Antibody Fv variants against ribosome-binding factor A

The target is ribosome-binding factor A from Thermodesulfobacteriota.

Target sequence: MHYRHLRVAELIKEALGLILLEDIRDPDLQGLITISEVEVTPDLKRARVYYRVHGEDEEWARAERGFKRARKYIRHLIGEHVFLKYIPEIDFFPDRRPEDLEKFEKVFRDLSYGKDQEDS

Starting Fv, numbered sequentially along each chain: VH: EVQLVQSGAEVKKPGSSVKVSCKASGYTFKDSQISWVRQAPGQGLEWMGEINPANDAAYYAQKFQGRVTITADESTSTAYMELSSLRSEDTAVYYCARSYTPRTPRDYWGQGTLVTVSS VL: NFMLTQPHSVSESPGKTVTISCTRSSGSIGSYSVQWYQQRPGSAPTTVIYRNSNRPSGVPDRFSGSIDSSSNSASLTISGLKTEDEADYYCQSYDRAMFGWVFGGGTKLTVL

The two are predicted to dock like this:
């Protein structure tokens, strides 16, 4: 059934909109964040979530940290909003405008050389 | 500078498996995706799948689902692609390629690894 | 899922212009960005166009990309052809339903 994972993606997208609006208290996820698209694997086990942030690079960096920190909790909250026997594991990705993404990739490359440590 | 260095060429018998490595350098390994793309002799490019090293999330093209396993080792900054139940049709050059997200361009490619499947 | 169809080969003389088409079989060509890769014999592919019409640093401005919604296709146009442009060219887009990248079949460009 090649439509099921597309339908699940739409259910998750709707749930995430509500979760971000009403349920999340993480300070790094309090900015204006919208879910632009959700993709689900055909086996229904994994999902990619693309988000947009209204703000400057700092707000985007905060959102990235917030989603990384809250991933498991957000997956749990999705389970409270949708009726699925298995809730997909979730990956979050920024969905920046093309020109912003090109600039971000340049900075990313420059900063990645020699960098081995990340905040948890 | 960003580099993706792949393991050397391999000759395999039908029914066996091959595991190709892709060692990344010049960037923070967890911050980018690694895709695997193959090219049979005289043929076009075929996307096989990818991995997000930040959480080991692997995604596979439907054609290869069940035969391909893509993994990453953060401690060595190395991605792996293992293809099982090899057939002569799997003879190809296998490339790894990097991108920032699944949707962005592949900005760096490995040199390619020739895998030959013959009896 | 969809396919991207390219002509098998095109040829043209130095100094002339060639256009390589990339037609999407279902869904809109505009749904996701189109990339173009150049592959010379024995080498890995390199990007010549990304996000439909952008050139990476170092790619000559004689390479251009475009989208045509009426024919549901993307095009790579190379003007002022040089012998060094002889290569295989692949378009690529994203298939949300198949969860991954789709490549066109490739076009062999010969510069005579």

No experimental data stand behind these structures or binding outcomes; all are computed predictions.

The first variant carries heavy-chain p.Arg106Phe in CDR-H3, where the arginine has no stable target contact. Predicted target engagement improves on the start, and the substitution is kept. Heavy-chain Phe106 only grazes target Phe108, but the pose shifts and heavy-chain Tyr100 moves from target Pro94 to Asp100 and Lys103, suggesting an indirect benefit.

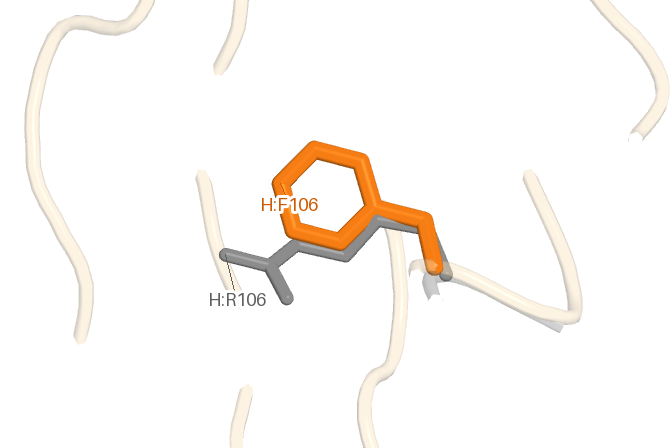
Heavy-chain p.Arg106Phe, with the old binder laid onto the new pose, shows the old side chain in gray and the new in orange; target residues, blue elsewhere, are too distant to draw. Only one of the repeated predictions is pictured each time, with dashes for its possible hydrogen bonds; some don't hold up in repeat predictions, and the text doesn't count them.

The next variant combines heavy-chain p.Asn52Tyr (CDR-H2) and p.Phe106Leu with light-chain p.Phe99Ile (CDR-L3). The old heavy-chain residues graze target Phe93 and Phe108, respectively, while light-chain Phe99 lies against target Glu39, Val40, Thr41 and Arg48. Under these substitutions the interface is predicted to become stronger, and all are carried forward. Heavy-chain Tyr52 rests on target Phe93 and Pro94, the other two positions keep their contacts, and heavy-chain Lys30 gains a salt bridge to target Glu64. The added aromatic packing plausibly helps, although its contribution is not isolated.

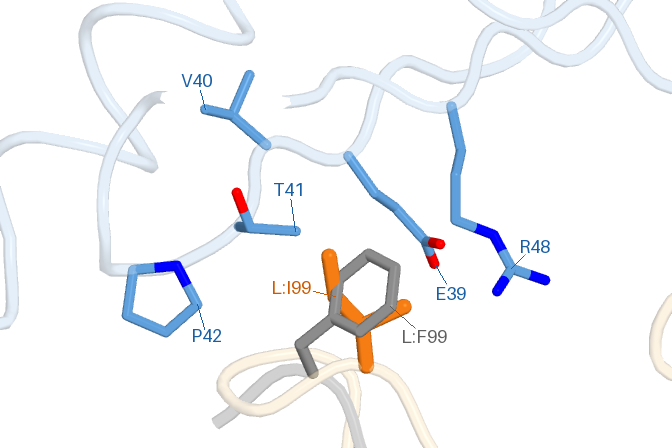
Light-chain p.Phe99Ile is shown with target Glu39, Val40, Thr41, Pro42 and Arg48.

Heavy-chain p.Ala58Tyr and p.Leu106Arg replace a CDR-H2 alanine whose backbone hydrogen-bonds to target Arg46 and a leucine that brushes target Phe108. With both present, the binder's hold is expected to loosen greatly, and neither is kept. Those contacts persist, but heavy-chain Lys30 loses its salt bridge and Tyr52 leaves target Pro94. Either the added bulk or the restored charge could be responsible.

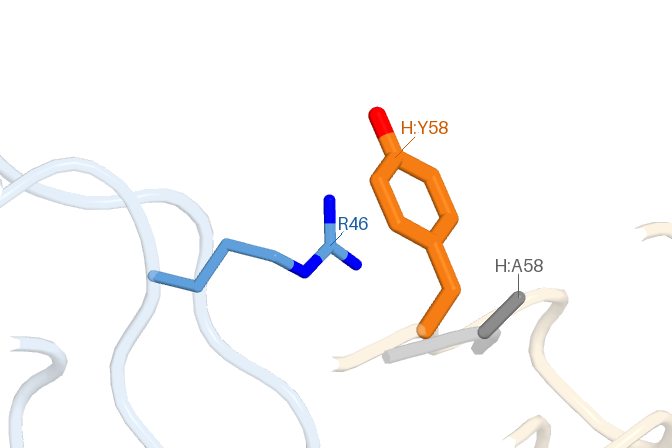
Heavy-chain p.Ala58Tyr is shown with target Arg46.

Heavy-chain p.Tyr100Lys removes a CDR-H3 ring lying against target Lys103, Phe104 and Val107, while light-chain p.Ile99Phe alters the residue covering target Glu39 to Thr41 and Arg48. The modelled interface is worse than that of the best design so far, and both are dropped. The phenylalanine keeps the same partners, but the lysine finds none and the pose shifts. Lost hydrophobic packing probably contributes.

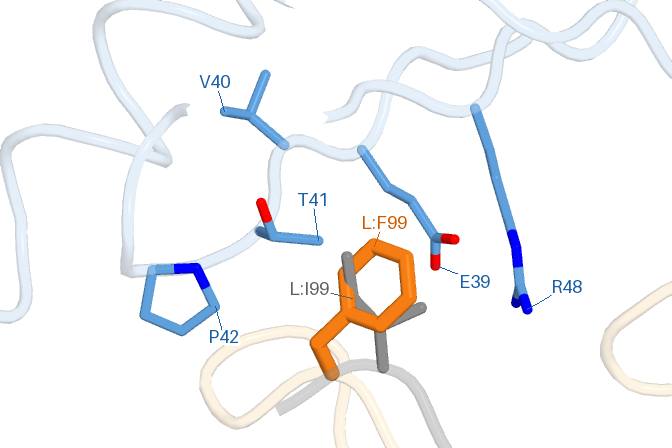
Light-chain p.Ile99Phe is shown with target Glu39, Val40, Thr41, Pro42 and Arg48.

Heavy-chain p.Thr104Arg and p.Leu106Phe change CDR-H3 residues that respectively contact target Phe104 and graze Phe108. This variant is predicted to associate more readily and becomes the best design so far. Heavy-chain Arg104 forms a salt bridge with target Asp95, hydrogen-bonds to the target Arg96 backbone and lies against target Leu101. The phenylalanine has no lasting contact, so the arginine's reach and charge are the likelier explanation, though untested alone.

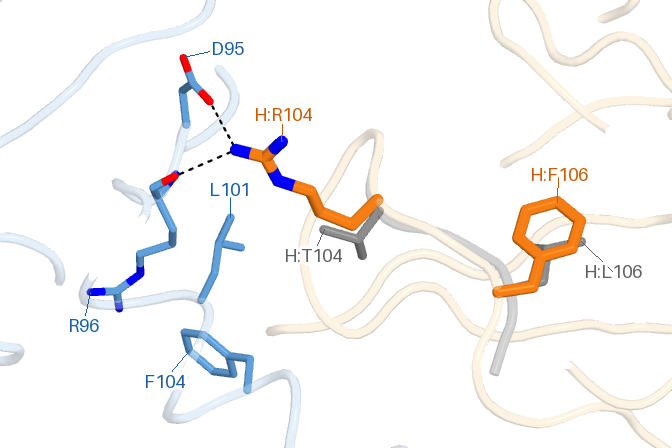
Heavy-chain p.Thr104Arg and p.Leu106Phe are shown with target Asp95, Arg96, Leu101 and Phe104.

Light-chain p.Tyr32Met and p.Arg96Val replace a CDR-L1 tyrosine now without a stable contact and a CDR-L3 arginine paired with target Glu37. With these in place, the binder is predicted to fall far short of the best design so far, which stands. Neither new residue holds a contact, and the pose shifts. Valine cannot form the salt bridge, a likely cost.

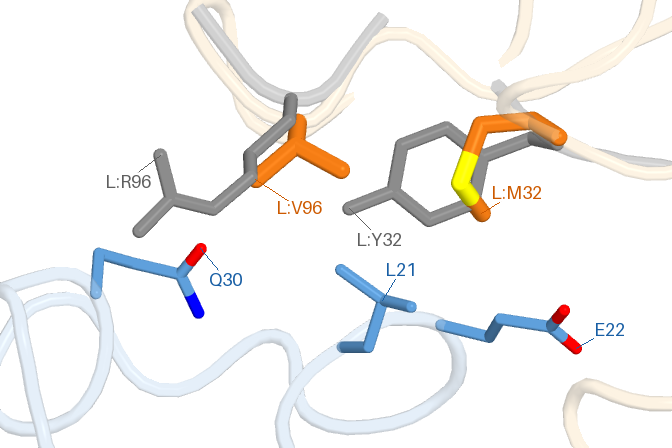
Light-chain p.Arg96Val and p.Tyr32Met are shown with target Leu21, Glu22 and Gln30, the old binder laid onto the new pose.

Heavy-chain p.Tyr108Trp (CDR-H3) accompanies light-chain p.Tyr32Met and p.Ser57Ala (CDR-L2). The heavy-chain tyrosine brushes target Val107 and Arg109, the light-chain tyrosine has no stable partner, and the serine shares a backbone hydrogen bond with target Phe108. Predicted engagement is reduced, and none is retained. The tryptophan reaches target Leu111, the methionine stays unengaged, and the alanine contacts target Arg109. This packing may not repay the lost hydrogen bond.

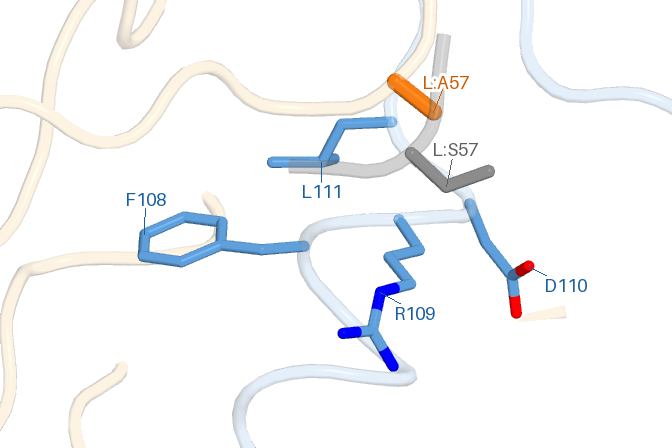
Light-chain p.Ser57Ala is shown with target Phe108, Arg109, Asp110 and Leu111.

Heavy-chain p.Ala57Asp and p.Tyr59Gln fall in CDR-H2. The alanine touches target Asp91, while the tyrosine hydrogen-bonds to it and spans target Thr41, Arg46, Arg48 and Phe93. Under these substitutions the interface is predicted to become much weaker, and both are discarded. No reliable pose emerges, so repulsion from target Asp91 and loss of the ring's packing remain conjectures.

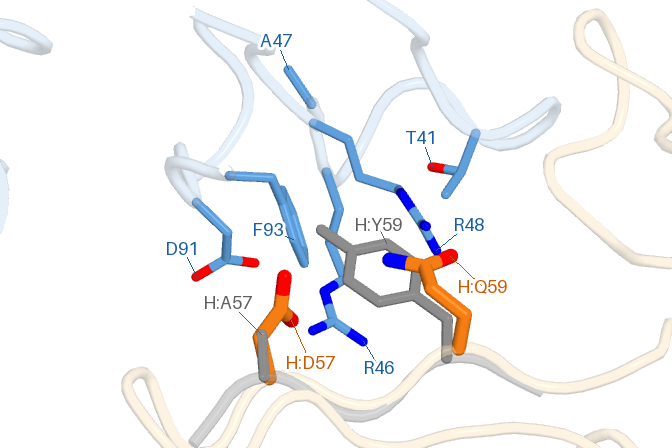
Heavy-chain p.Tyr59Gln and p.Ala57Asp, laid onto the earlier design's pose, are shown with target Thr41, Arg46, Arg48, Asp91 and Phe93.

Heavy-chain p.Ala58Val, p.Arg98Lys and p.Tyr100Phe replace the alanine bonded to target Arg46, an unengaged CDR-H3 arginine, and the tyrosine now against target Leu101, Phe104 and Phe108. With all three present, the modelled hold loosens sharply, and none is kept. The valine loses the backbone bond, the lysine has no stable contact, and the phenylalanine lies against target Lys103 and Phe104. A branched side chain may distort CDR-H2, but the effects cannot be separated.

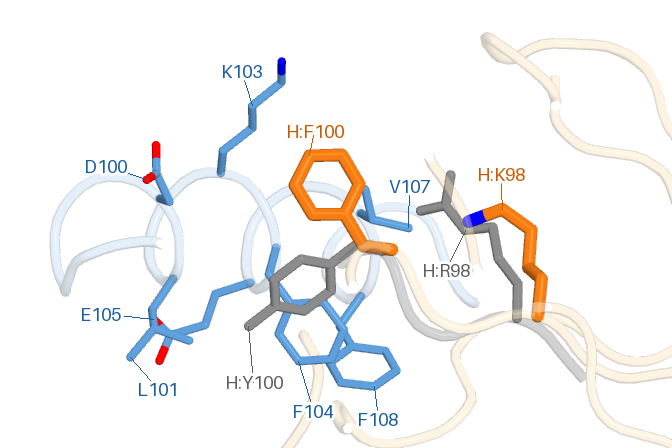
Heavy-chain p.Tyr100Phe and p.Arg98Lys are shown with target residues including Leu101, Lys103, Phe104 and Phe108.

Heavy-chain p.Ala57Asn and p.Tyr59Glu replace the alanine beside target Asp91 and the tyrosine spanning the surrounding strands. The computed interface is far worse than that of the best design so far, which is retained. In a shifted pose, the asparagine hydrogen-bonds to target Arg48 and Asp91, and the glutamate pairs with target Arg46. These polar contacts apparently cannot replace the ring's broad packing.

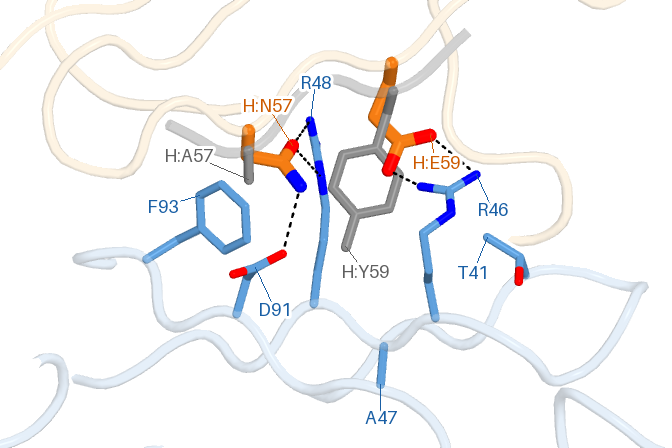
Heavy-chain p.Tyr59Glu and p.Ala57Asn are shown with target Thr41, Arg46, Arg48, Asp91 and Phe93.

Heavy-chain p.Pro102Phe alters a CDR-H3 proline resting on target Phe93 and Pro94. The variant is predicted to associate much less readily and is set aside. The phenylalanine keeps both contacts and adds target Tyr50, but the pose shifts and heavy-chain Arg104 loses target Arg96 and Leu101. Proline's compact, rigid ring probably helps position the loop.

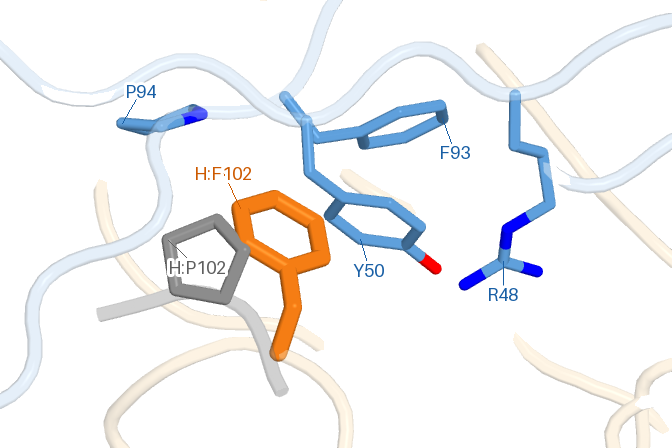
Heavy-chain p.Pro102Phe is shown with target Arg48, Tyr50, Phe93 and Pro94.

Heavy-chain p.Arg103Glu reverses a CDR-H3 charge paired with target Glu37 and Glu39, while light-chain p.Arg51Pro replaces a currently unengaged CDR-L2 residue. With these in place, the binder is predicted to underperform the best design so far by a wide margin, and both are dropped. The pose shifts and the glutamate pairs with target Arg97, plausibly repelled by the acidic patch. The proline makes no stable contact but could alter its loop.

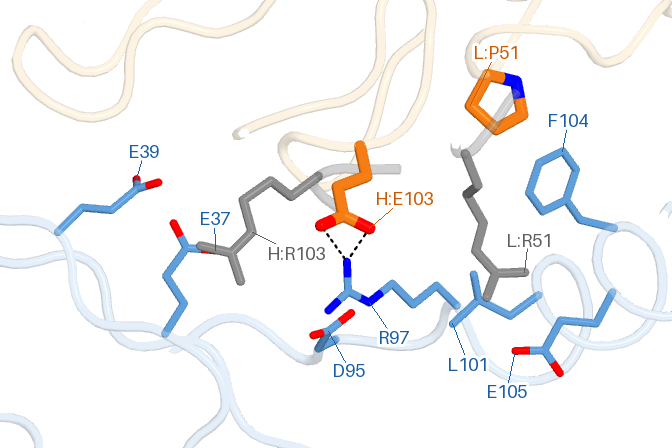
Heavy-chain p.Arg103Glu and light-chain p.Arg51Pro are shown with target residues including Glu37, Glu39, Asp95 and Arg97.

Heavy-chain p.Asp107Val changes a CDR-H3 residue grazing target Phe108, and light-chain p.Ile99Lys changes the isoleucine against target Glu39 to Thr41 and Arg48. Predicted engagement is greatly reduced, and neither is kept. The pose is too uncertain to assign contacts, although a lysine near target Val40 and Arg48 might both sacrifice packing and meet repulsion.

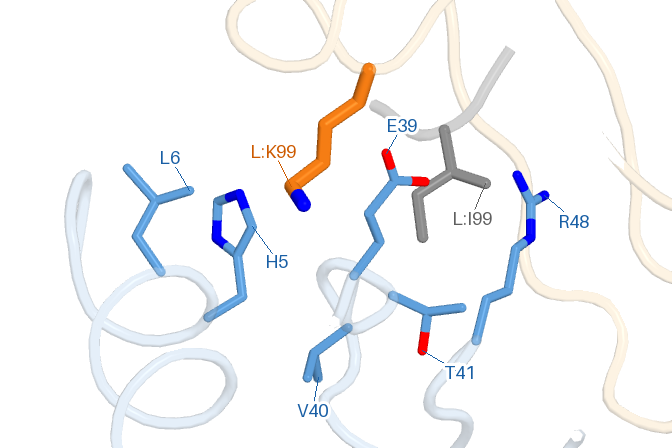
Light-chain p.Ile99Lys is shown with target His5, Leu6, Glu39, Val40, Thr41 and Arg48.

Heavy-chain p.Tyr52Ile and p.Tyr100Lys join light-chain p.Ile99Phe. The old residues cover the target patches around Phe93, Phe104 and Val40, respectively. Under this combination the interface is expected to become much weaker, and the variant is discarded. No dependable pose is available, but removing two aromatic contacts is a plausible cause.

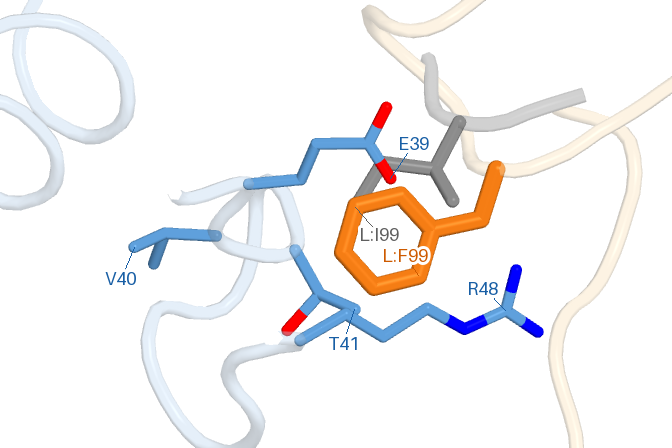
Light-chain p.Ile99Phe is shown with target Glu39, Val40, Thr41 and Arg48.

Heavy-chain p.Lys30Ala replaces the CDR-H1 lysine paired with target Glu64. When it is present, the predicted hold loosens, so lysine stays. The alanine has no stable contact, the pose shifts, and heavy-chain Tyr52 leaves target Pro94. The salt bridge appears to help orient the binder.

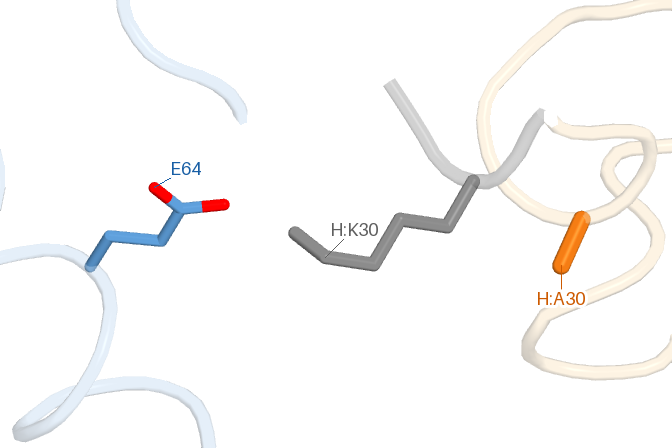
Heavy-chain p.Lys30Ala is shown with target Glu64.

Heavy-chain p.Tyr52Leu replaces the ring on target Phe93 and Pro94, while light-chain p.Tyr32Asn and p.Ser57Lys replace an unengaged tyrosine and the serine bonded to target Phe108. The modelled interface is worse than that of the best design so far, and none is adopted. The asparagine stays unengaged, and the lysine keeps the backbone bond while adding target Arg109. In the shifted pose the leucine reaches only target Phe93, which may explain part of the decline.

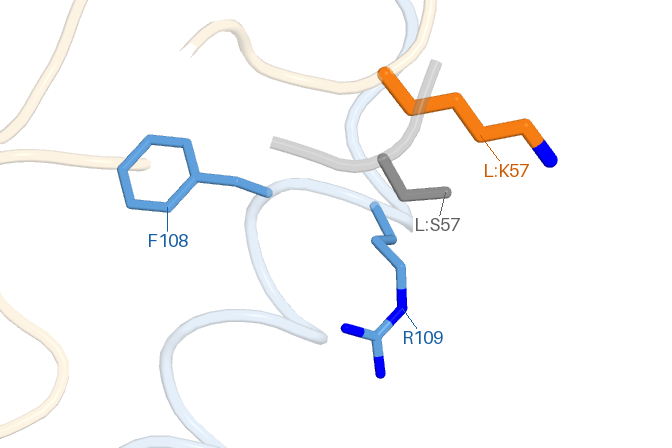
Light-chain p.Ser57Lys is shown with target Phe108 and Arg109.

The best design overall carries heavy-chain p.Asn52Tyr, p.Thr104Arg and p.Arg106Phe with light-chain p.Phe99Ile. It is predicted to bind far better than the start, through a confidently modelled interface.

Final sequence: VH: EVQLVQSGAEVKKPGSSVKVSCKASGYTFKDSQISWVRQAPGQGLEWMGEIYPANDAAYYAQKFQGRVTITADESTSTAYMELSSLRSEDTAVYYCARSYTPRRPFDYWGQGTLVTVSS VL: NFMLTQPHSVSESPGKTVTISCTRSSGSIGSYSVQWYQQRPGSAPTTVIYRNSNRPSGVPDRFSGSIDSSSNSASLTISGLKTEDEADYYCQSYDRAMIGWVFGGGTKLTVL

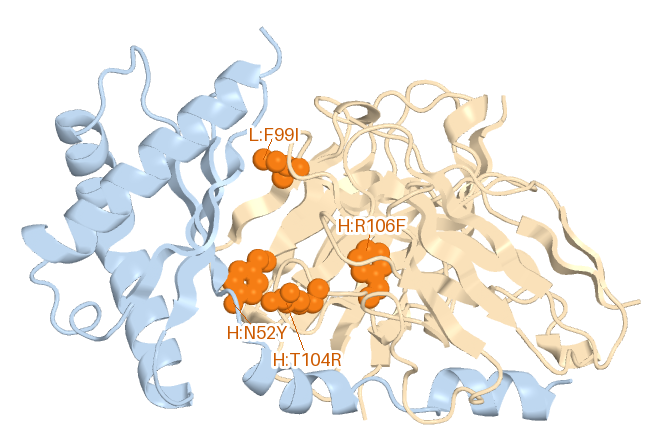
The final complex shows the target in pale blue, the binder in pale orange and side chains that differ from the start as orange spheres.

The predictions favor aromatic packing supported by complementary charges. Heavy-chain Tyr52 and Pro102 cover target Phe93 and Pro94, heavy-chain Tyr59 spans the strands around target Asp91, and heavy-chain Tyr100 meets target Leu101, Phe104 and Phe108. An aliphatic light-chain Ile99 suits the surface around target Val40. Positive side chains are favored at heavy-chain positions 30, 103 and 104, facing target Glu64, the Glu37 and Glu39 pair, and Asp95, respectively, and at light-chain position 96, facing target Glu37.

The predictions disfavor removing those rings or charges, enlarging heavy-chain Ala57, Ala58 or Pro102, and placing arginine at heavy-chain position 106. Only heavy-chain positions 30, 102 and 106 are tested alone, so the other preferences are inferred from combined substitutions.